The binder covers a surface of the target made of helical segments, a short stretch of strand and the loops between them. Exposed aromatic and other nonpolar side chains lie on this surface, with charged residues around them. The target is CcmA from Maricaulaceae, the ATPase component of an ABC-type heme export system, and the binder is an 80-residue minibinder with three helices.

Target sequence: MSTPQLPIVSDLRVDALTLSRGGRVLVRDLSFALKPGDALILTGANGSGKTTLLRAIASLVRPDNGVITAPASSYLGHADGLKASETVLEVLRFWAGMDASAAPDDDAARIDDIASALGVRPLYLTSCRHLSAGQKRRVALARMALKRDAALWLMDEPAAPLDTQGKALLADMVAGFRQRGGMVIAATHADLGWKDTQFAEIGA

Starting binder sequence: YDLSALLDDVERQVEPTEDEYEYKQKKVEFLERMVERLDRMKEEGDSDDDVEMFHDLFLVELNNFKRALDAFVREKRRQQ

Backbone model:
């Protein structure tokens, strides 16, 4: 159907990073790098700093010390970020328009492809208030994946409300993004079934 | 002031233009206003998980558009 354009690719680097929240150091002197196509899984107890690290890489939190060098990112946080009164299609059209690389709503085929890949195309006319938790998460994943200007996906517990089929759809979508040179970081306790992933335990 | 009214403004805000720089600049200005309004909601105690999530999402988009504007300006200078 559509021919996806490869993202502009650059490395991700984190150098000597220190992060705190509420006066408590969560991450100290952390260094790592990802190359195009790499996947990193952040593990560790709840409250260990996984979410704070994702938010720092997304430029939502300023580090106490250290340097983060990263391409433009797309962020999937703890909450789904869906306007309850809008239909799935309205939500996806809105976020497709927030793409810094393109004019709004000029790629309807791309929206359809991503929505089909996540099994939400049949839900287009359904109001988000009526979706199950798993359906809401799949719509939020579609929102994240619509970004053409992002070479980095940052995901906080992306599979938590997903069943086995939803986890498989996520794995397929991530594999395709990585094949195009994208990088992914996910904070999770679950086995996501992704190939060739790196792991980092946060707060050990 | 509530989150639904704020999100309605986002839906109507920026139309494409032929001038790529002008379009990106208007997006930046729009996103700055949305972030400021969400900041005010949080200061006034009108915060919940949805307000926090939309605040994060608009900040990510604001940062992306600022990065794109900077790249556009650098490319234009290089062509001169």
């Amino acid at each position: 159907m559509s021919t996806p354009q490869l993202p502009i690719v650059s490395d991700l680097r984190v150098d000597a990073l220190t992060l705190s929240r509420g006066g408590r150091v969560l991450v100290r002197d952390l260094s790592f790098a990802l190359k195009p196509g790499d996947a990193l899984i952040l593990t560790g107890a709840n409250g260990s700093g996984k979410t704070t690290l994702l938010r720092a890489i997304a430029s939502l939190v300023r580090p106490d010390n250290g340097v983060i060098t990263a391409p433009a990112s797309s962020y999937l946080g703890h909450a789904d970020g869906l306007k309850a009164s809008e239909t799935v299609l309205e939500v996806l059209r809105f976020w497709a328009g927030m793409d810094a690389s393109a004019a709004p709503d000029d790629d309807a085929a791309r929206i359809d492809d991503i929505a089909s890949a996540l099994g939400v195309r049949p839900l287009y006319l359904t109001s988000c208030r009526h979706l199950s938790a798993g359906q809401k998460r799949r719509v939020a994943l579609a929102r994240m994946a619509l970004k053409r200007d992002a070479a980095l996906w940052l995901m906080d517990e992306p599979a938590a409300p997903l069943d086995t089929q939803g986890k498989a759809l996520l794995a397929d979508m991530v594999a395709g993004f990585r094949q195009r040179g994208g990088m992914v970081i996910a904070a999770t306790h679950a086995d996501l079934g992704w190939k060739d992933t790196q792991f980092a335990e946060i707060g050990a | 002031y509530d989150l639904s009214a704020l999100l309605d403004d986002v839906e109507r805000q920026v139309e494409p233009t032929e001038d790529e720089y002008e379009y990106k600049q208007k997006k930046v200005e729009f996103l700055e206003r949305m972030v400021e309004r969400l900041d005010r909601m949080k200061e006034e105690g009108d915060s919940d998980d949805d307000v926090e999530m939309f605040h994060d999402l608009f900040l990510v988009e604001l940062n992306n558009f600022k990065r794109a504007l900077d790249a556009f300006v650098r490319e234009k200078r290089r062509q001169q």

All structures and changes in binding described here are computed predictions, and none has been confirmed by measurement. Each mutant is made from the best design so far, called the template, and is compared with it. The starting design is the first template.

## Lysine at position 23

This mutant has lysine in place of Tyr23, a residue of the binder's second helix that rests against target Pro104. Consider this replacement, which tends to leave predicted binding alone.

Lys23 finds no lasting partner, and binder Lys24 and Lys27 lose their hydrogen bonds to the target backbone, while binder Phe30 gains contact with target Phe94. The meeting of tyrosine and proline rings seems dispensable. The template keeps Tyr23.

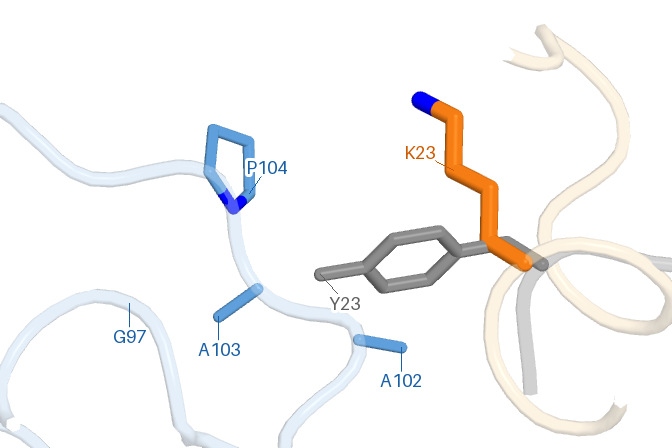
Lysine in place of Tyr23, with the old side chain gray, the new one orange, and target Gly97, Ala102, Ala103 and Pro104 blue. Only one of the repeated predictions is pictured each time, with dashes for its possible hydrogen bonds; a bond that most other predictions lack is treated as absent in the text.

## Arginine at 26 and glutamate at 53

Arginine goes in place of Lys26, which has no steady contact from the second helix, and glutamate in place of Met53, which lies in the third helix against target Tyr75, Gly77 and Ala79. The pair is worth a look, because it changes the chemistry at the interface yet doesn't move predicted binding.

Arg26 stays clear of the target. Glu53 forms a salt bridge with target Arg143 and a hydrogen bond to the backbone of target Gly77. These may only repay the cost of taking a charged group out of water, though the two replacements cannot be separated here. Neither is carried forward from this mutant.

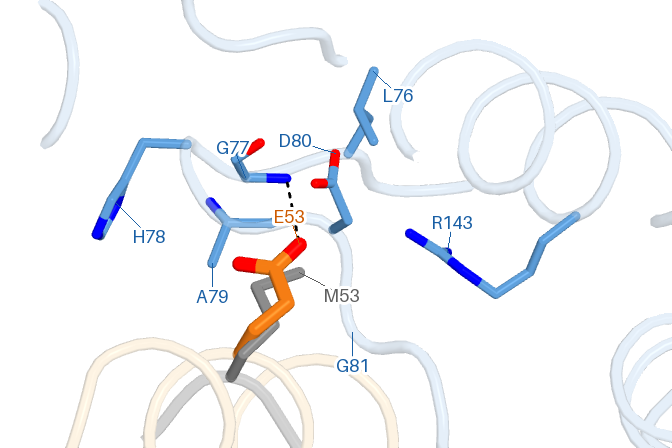
Glutamate in place of Met53, with target Leu76 through Gly81 and Arg143.

## Arginine at position 71

Here arginine stands in place of Ala71, a third-helix residue with no regular target contact. The flag on this replacement is a possible no-op for predicted affinity.

Even the much longer side chain finds no stable partner, which probably explains the result. The template is unchanged.

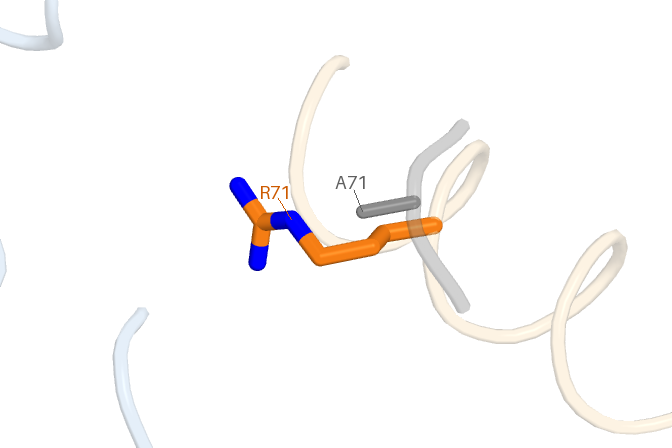
Arginine in place of Ala71, with no target residue near enough to be drawn.

## Tyrosine at 11 and leucine at 67

This mutant has tyrosine in place of Glu11, which sits in the first helix near the like charge of target Glu86. It also has leucine in place of Arg67, which touches target Pro71 and Ala72 and hydrogen-bonds to the backbone of target Ala70. The computed effect on binding is essentially null.

Tyr11 lies against target Lys83, Glu86, Val91 and Phe94, while Leu67 retains only target Ala72. A gain at one site could be cancelling a loss at the other, or both could be minor. Neither replacement is kept.

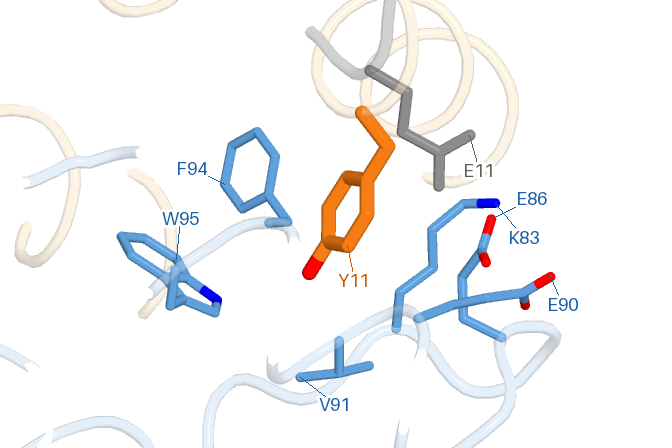
Tyrosine in place of Glu11, with target Lys83, Glu86, Glu90, Val91, Phe94 and Trp95.

## Leucine at position 20

Leucine goes in place of Glu20, a second-helix residue that makes no consistent contact. The Leu20 variant is predicted to bind the target about equally.

Leu20 reaches target Ala103, but an alanine in this outlying stretch probably offers too little nonpolar surface to matter. Glu20 stays.

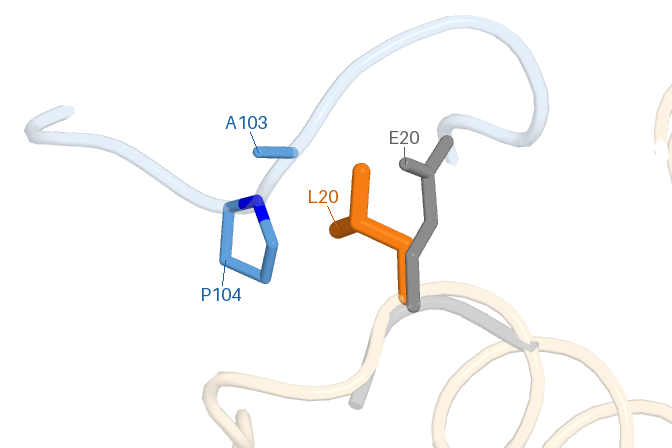
Leucine in place of Glu20, with target Ala103 and Pro104.

## Serine at position 8

The replacement is serine in place of Asp8, which forms a salt bridge from the first helix to target Lys83. Consider the serine, which tends to leave modelled binding where it is.

Ser8 hydrogen-bonds to the same lysine, so a neutral polar partner appears to serve as well as a charged one. Water often weakens exposed salt bridges, which could explain this. The template retains Asp8.

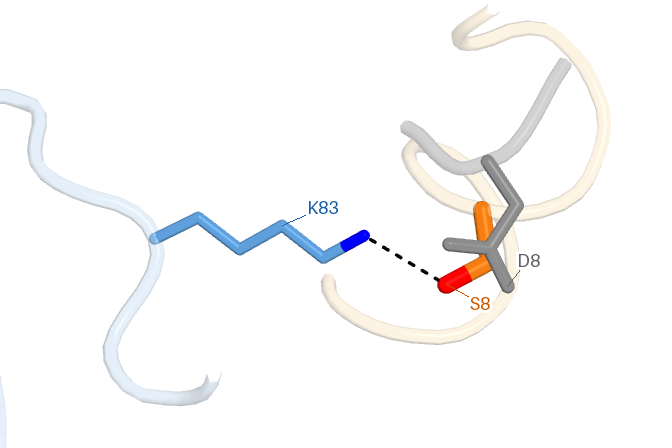
Serine in place of Asp8, with target Lys83.

## Aspartate at 64 and lysine at 68

Both replacements are in the third helix. Aspartate goes in place of Asn64, which hydrogen-bonds to the backbone of target Ser73, and lysine in place of Ala68, which only grazes target Ala100. This mutant is worth a look, because its added charges don't shift predicted binding.

Asp64 pairs with target Lys147, and Lys68 with target Asp149. However, Asp64 also sits near the negative charge of that aspartate and gives up the backbone hydrogen bond, so gains and costs may balance. Neither is adopted.

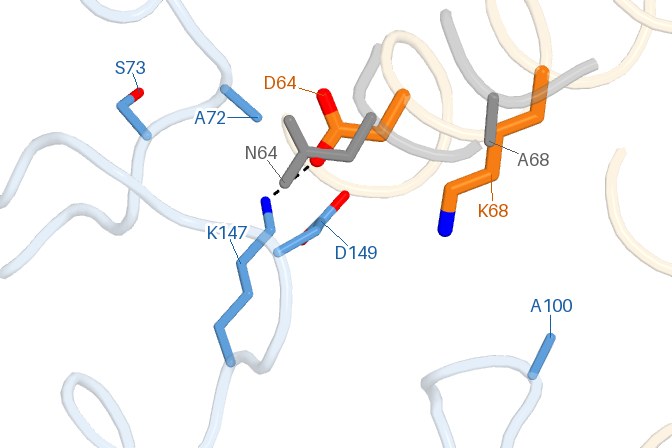
Aspartate in place of Asn64 and lysine in place of Ala68, with target Ala72, Ser73, Ala100, Lys147 and Asp149.

## Threonine at position 64

This mutant has threonine in place of Asn64, the partner of the target's Ser73 backbone. The flag here reads as a possible no-op for computed affinity.

Thr64 merely brushes target Ala72, Ala100 and Asp149. Both mutants at this position lose the hydrogen bond without a predicted penalty, suggesting that it contributes little. Asn64 remains.

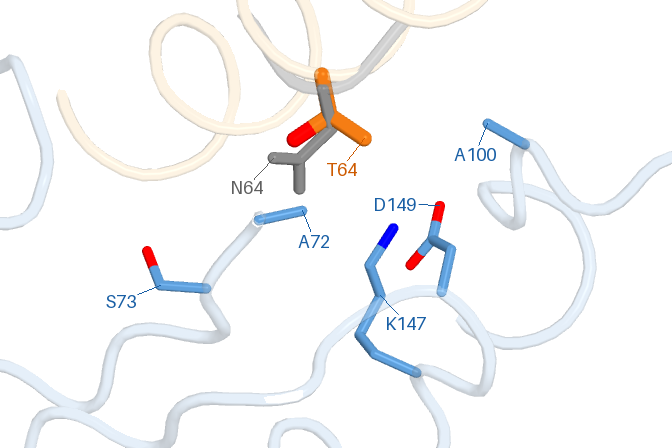
Threonine in place of Asn64, with target Ala72, Ser73, Ala100, Lys147 and Asp149.

## Isoleucine at position 10

Isoleucine goes in place of Val10, which leans on target Phe94 from the first helix. The predicted effect on binding comes out as null.

Although larger, Ile10 makes only faint contact with that ring. Exchanging one branched aliphatic side chain for another apparently adds no useful packing. The template stays the same.

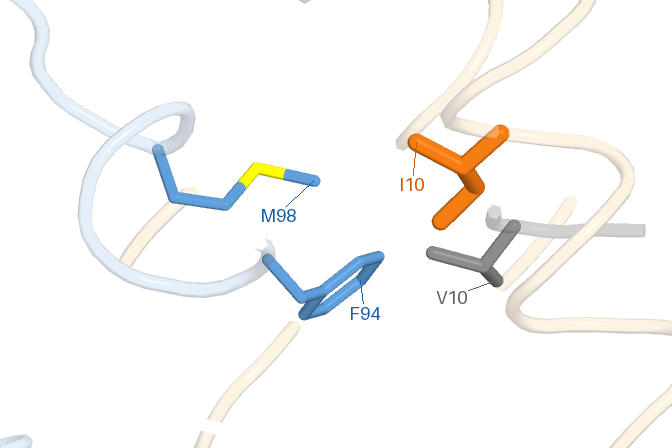
Isoleucine in place of Val10, with target Phe94 and Met98.

## Arginine at 23 and alanine at 59

Arginine stands in place of Tyr23, which touches target Pro104, and alanine in place of Leu59, which meets target Leu60 from the third helix. This variant probably binds about equally, according to the prediction.

Arg23 just skims target Ala102, and Ala59 keeps only a trace of the leucine contact. Binder Asp56 and Val60 also cover target Leu60, which may make Leu59 expendable. Neither replacement goes forward.

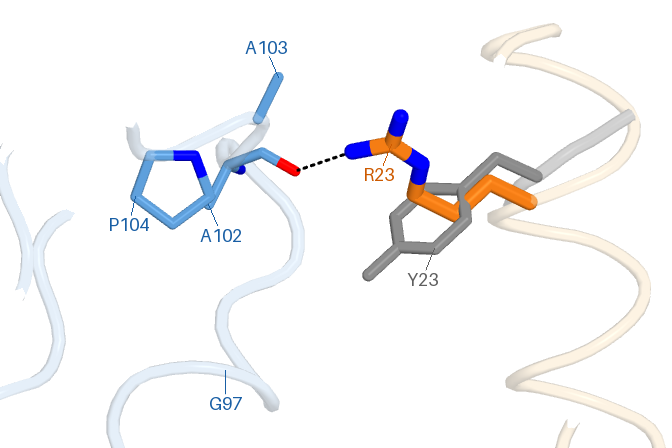
Arginine in place of Tyr23, with target Gly97, Ala102, Ala103 and Pro104.

## Glycine at 53 and serine at 63

This mutant has glycine in place of Met53, which lies on target Tyr75, Gly77 and Ala79. Further along the same helix it has serine in place of Asn63, which lightly touches target Ala58 and Ser59. Consider this pair, which tends to leave expected binding unchanged.

Gly53 hardly reaches the target, while Ser63 gains a hydrogen bond to target Ser59 and binder Val60 picks up target Tyr75. Either the methionine contributes little or the new contacts make up for it. The template is retained.

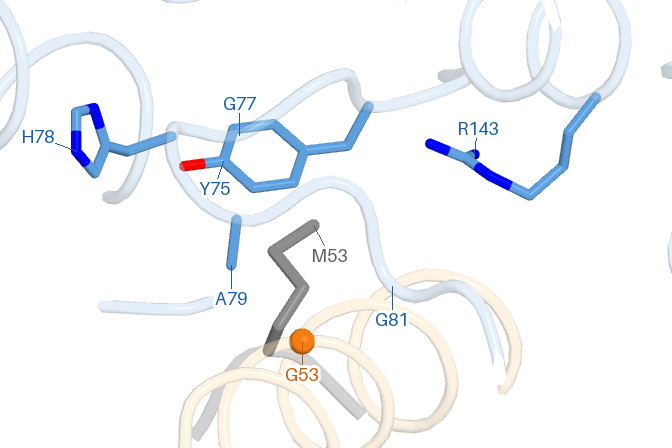
Glycine in place of Met53, with target Tyr75, Gly77, His78, Ala79, Gly81 and Arg143.

## Phenylalanine at 10 and asparagine at 65

Phenylalanine goes in place of Val10, the neighbor of target Phe94. Asparagine goes in place of Phe65, which lies across target Met98, Asp99 and Ala100 from the third helix. The pair is worth a look, because it improves predicted binding to the target.

Phe10 reaches target Met98, and Asn65 hydrogen-bonds to that residue's backbone while still touching target Ala100. The start of the binder also sits differently. The backbones of its Tyr1 and Leu3 hydrogen-bond to target Lys83 and Glu86, respectively, while its Leu7 and Asp8 let go of target Lys83.

One plausible reading is that the ring covers the methionine side chain while the amide satisfies the polar backbone beside it. Neither replacement is tested alone, so the credit belongs to the pair. This mutant becomes the template.

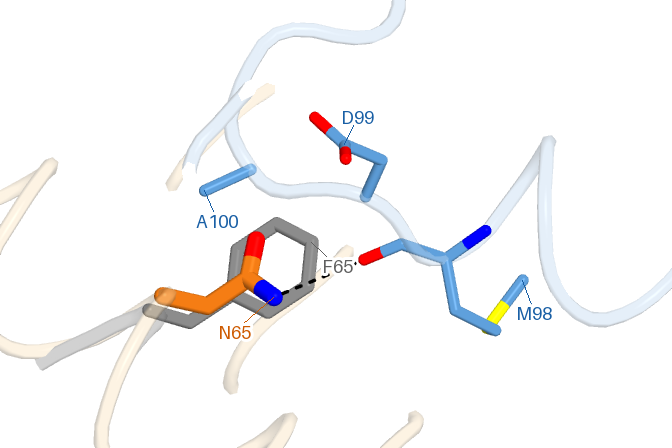
Asparagine in place of Phe65, with target Met98, Asp99 and Ala100.

## Alanine at position 30

Alanine stands in place of Phe30, which in the new template presses on target Phe94 and Met98 from the second helix. The flag on this replacement is a possible loss of predicted affinity.

Ala30 holds neither contact, and the backbone hydrogen bonds of binder Tyr1 and Leu3 disappear. Binder Phe10 picks up target Phe94 and binder Asp8 regains its salt bridge, but these do not compensate. The ring at position 30 probably buries the nonpolar patch and may also steady the first helix. Phe30 stays.

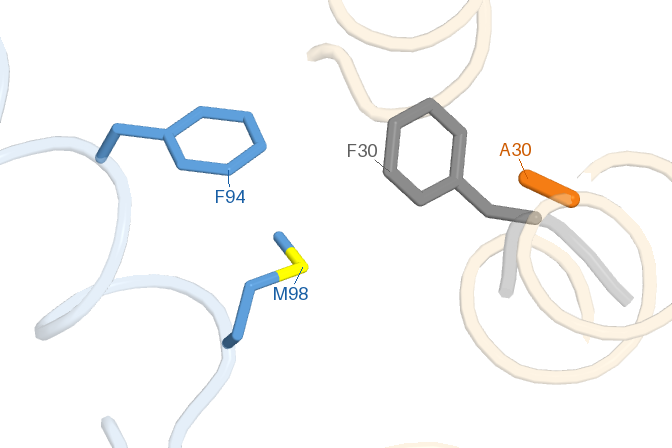
Alanine in place of Phe30, with target Phe94 and Met98.

## Arginine at 26 and tyrosine at 37

This mutant has arginine in place of Lys26 and tyrosine in place of Arg37, two second-helix residues without steady target contacts. The modelled effect on binding is null.

Neither new side chain engages the target, consistent with positions outside the interface. The template does not change.

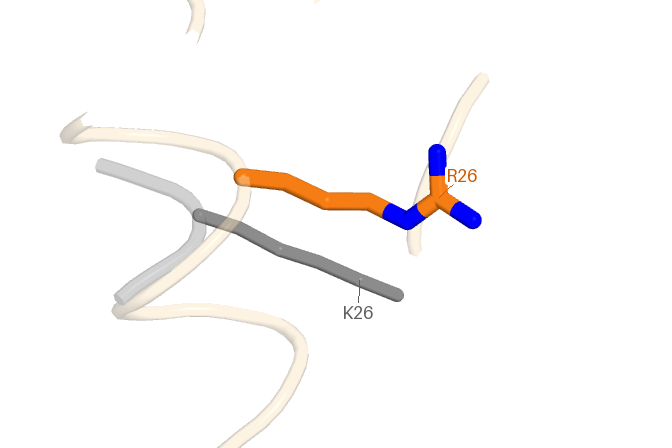
Arginine in place of Lys26, with no target residue close enough to appear.

## Glutamate at position 53

Glutamate goes in place of Met53, this time alone and in the template carrying Phe10 and Asn65. Here the methionine touches target Tyr75, Leu76, Gly77, Ala79 and Gly81. The Glu53 variant probably binds the target better, by prediction.

Glu53 keeps only target Ala79 and Gly81, and the salt bridge to target Arg143 seen earlier is absent, so the contacts do not explain the gain. The earlier glutamate mutant, with no predicted benefit, also carried Arg26 and came from a different template, so the effect may depend on context. Glu53 joins the template.

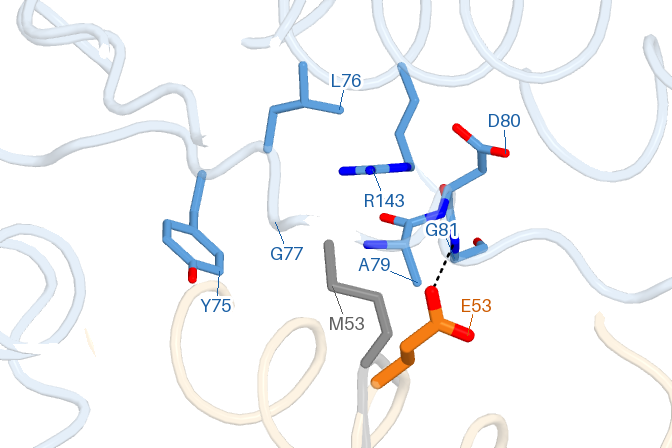
Glutamate in place of Met53, with target Tyr75, Leu76, Gly77, Ala79, Asp80, Gly81 and Arg143.

## Arginine at 26 and tyrosine at 37 with Glu53

Arginine again goes in place of Lys26 and tyrosine in place of Arg37, neither of which holds a target contact in the Glu53 template. Consider the pair in this setting, where it tends to worsen predicted binding.

The new side chains still make no steady contact, but binder Ser4 loses a hydrogen bond to target Glu86. An indirect effect on the first helix is possible, though the contacts do not show how it would arise. Both replacements are dropped.

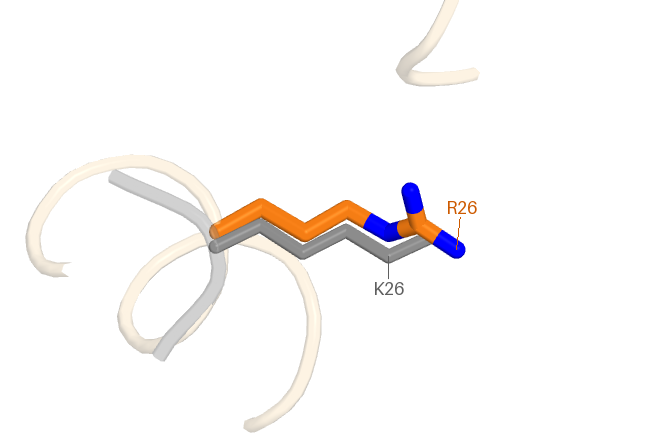
Arginine in place of Lys26, with no target residue within drawing range.

## The resulting design

The best design has phenylalanine in place of Val10, glutamate in place of Met53 and asparagine in place of Phe65. It is predicted to bind far better than the starting design, and its interface is modelled with confidence.

Final binder sequence: YDLSALLDDFERQVEPTEDEYEYKQKKVEFLERMVERLDRMKEEGDSDDDVEEFHDLFLVELNNNKRALDAFVREKRRQQ

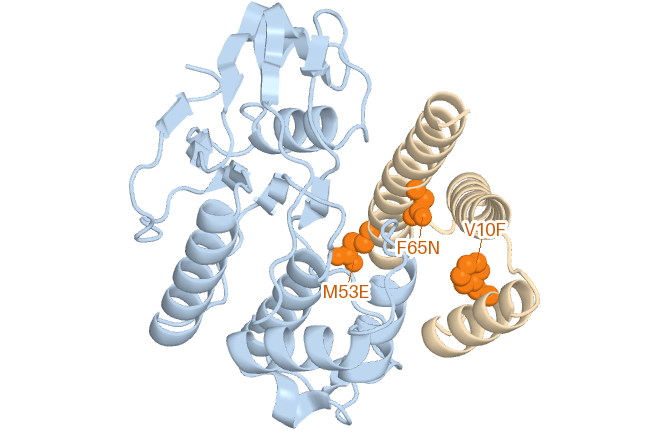
The whole final complex, with the target pale blue, the binder pale orange and the side chains that differ from the start as orange spheres.

## What the predictions favor

The predictions favor nonpolar cover for target Phe94, Trp95 and Met98. A large ring at binder position 30 has the most direct support. Binder Leu3, Leu7, Leu31, Phe54, Leu57 and Phe58 complete that cover, although their importance rests on contacts alone.

Phenylalanine at binder position 10 and asparagine at 65 are favored together, even though Phe10 shows no steady target contact in the final model. With them in place, glutamate is preferred to methionine at 53. Around the nonpolar center, the model places binder Asp56 with target Arg55, binder Glu61 with target Lys147, and hydrogen bonds from the binder's first few residues to target Lys83 and Glu86.

The predictions argue against shrinking Phe30 to alanine and against adding Arg26 and Tyr37 together to the final design. In the starting design, mutants with extra salt bridges or small contacts at the rim bring no predicted gain, and binder positions 8, 20, 23, 59, 64 and 71 tolerate the alternatives tried. Since the same replacement can fare differently between templates, each is best judged in the design that will carry it.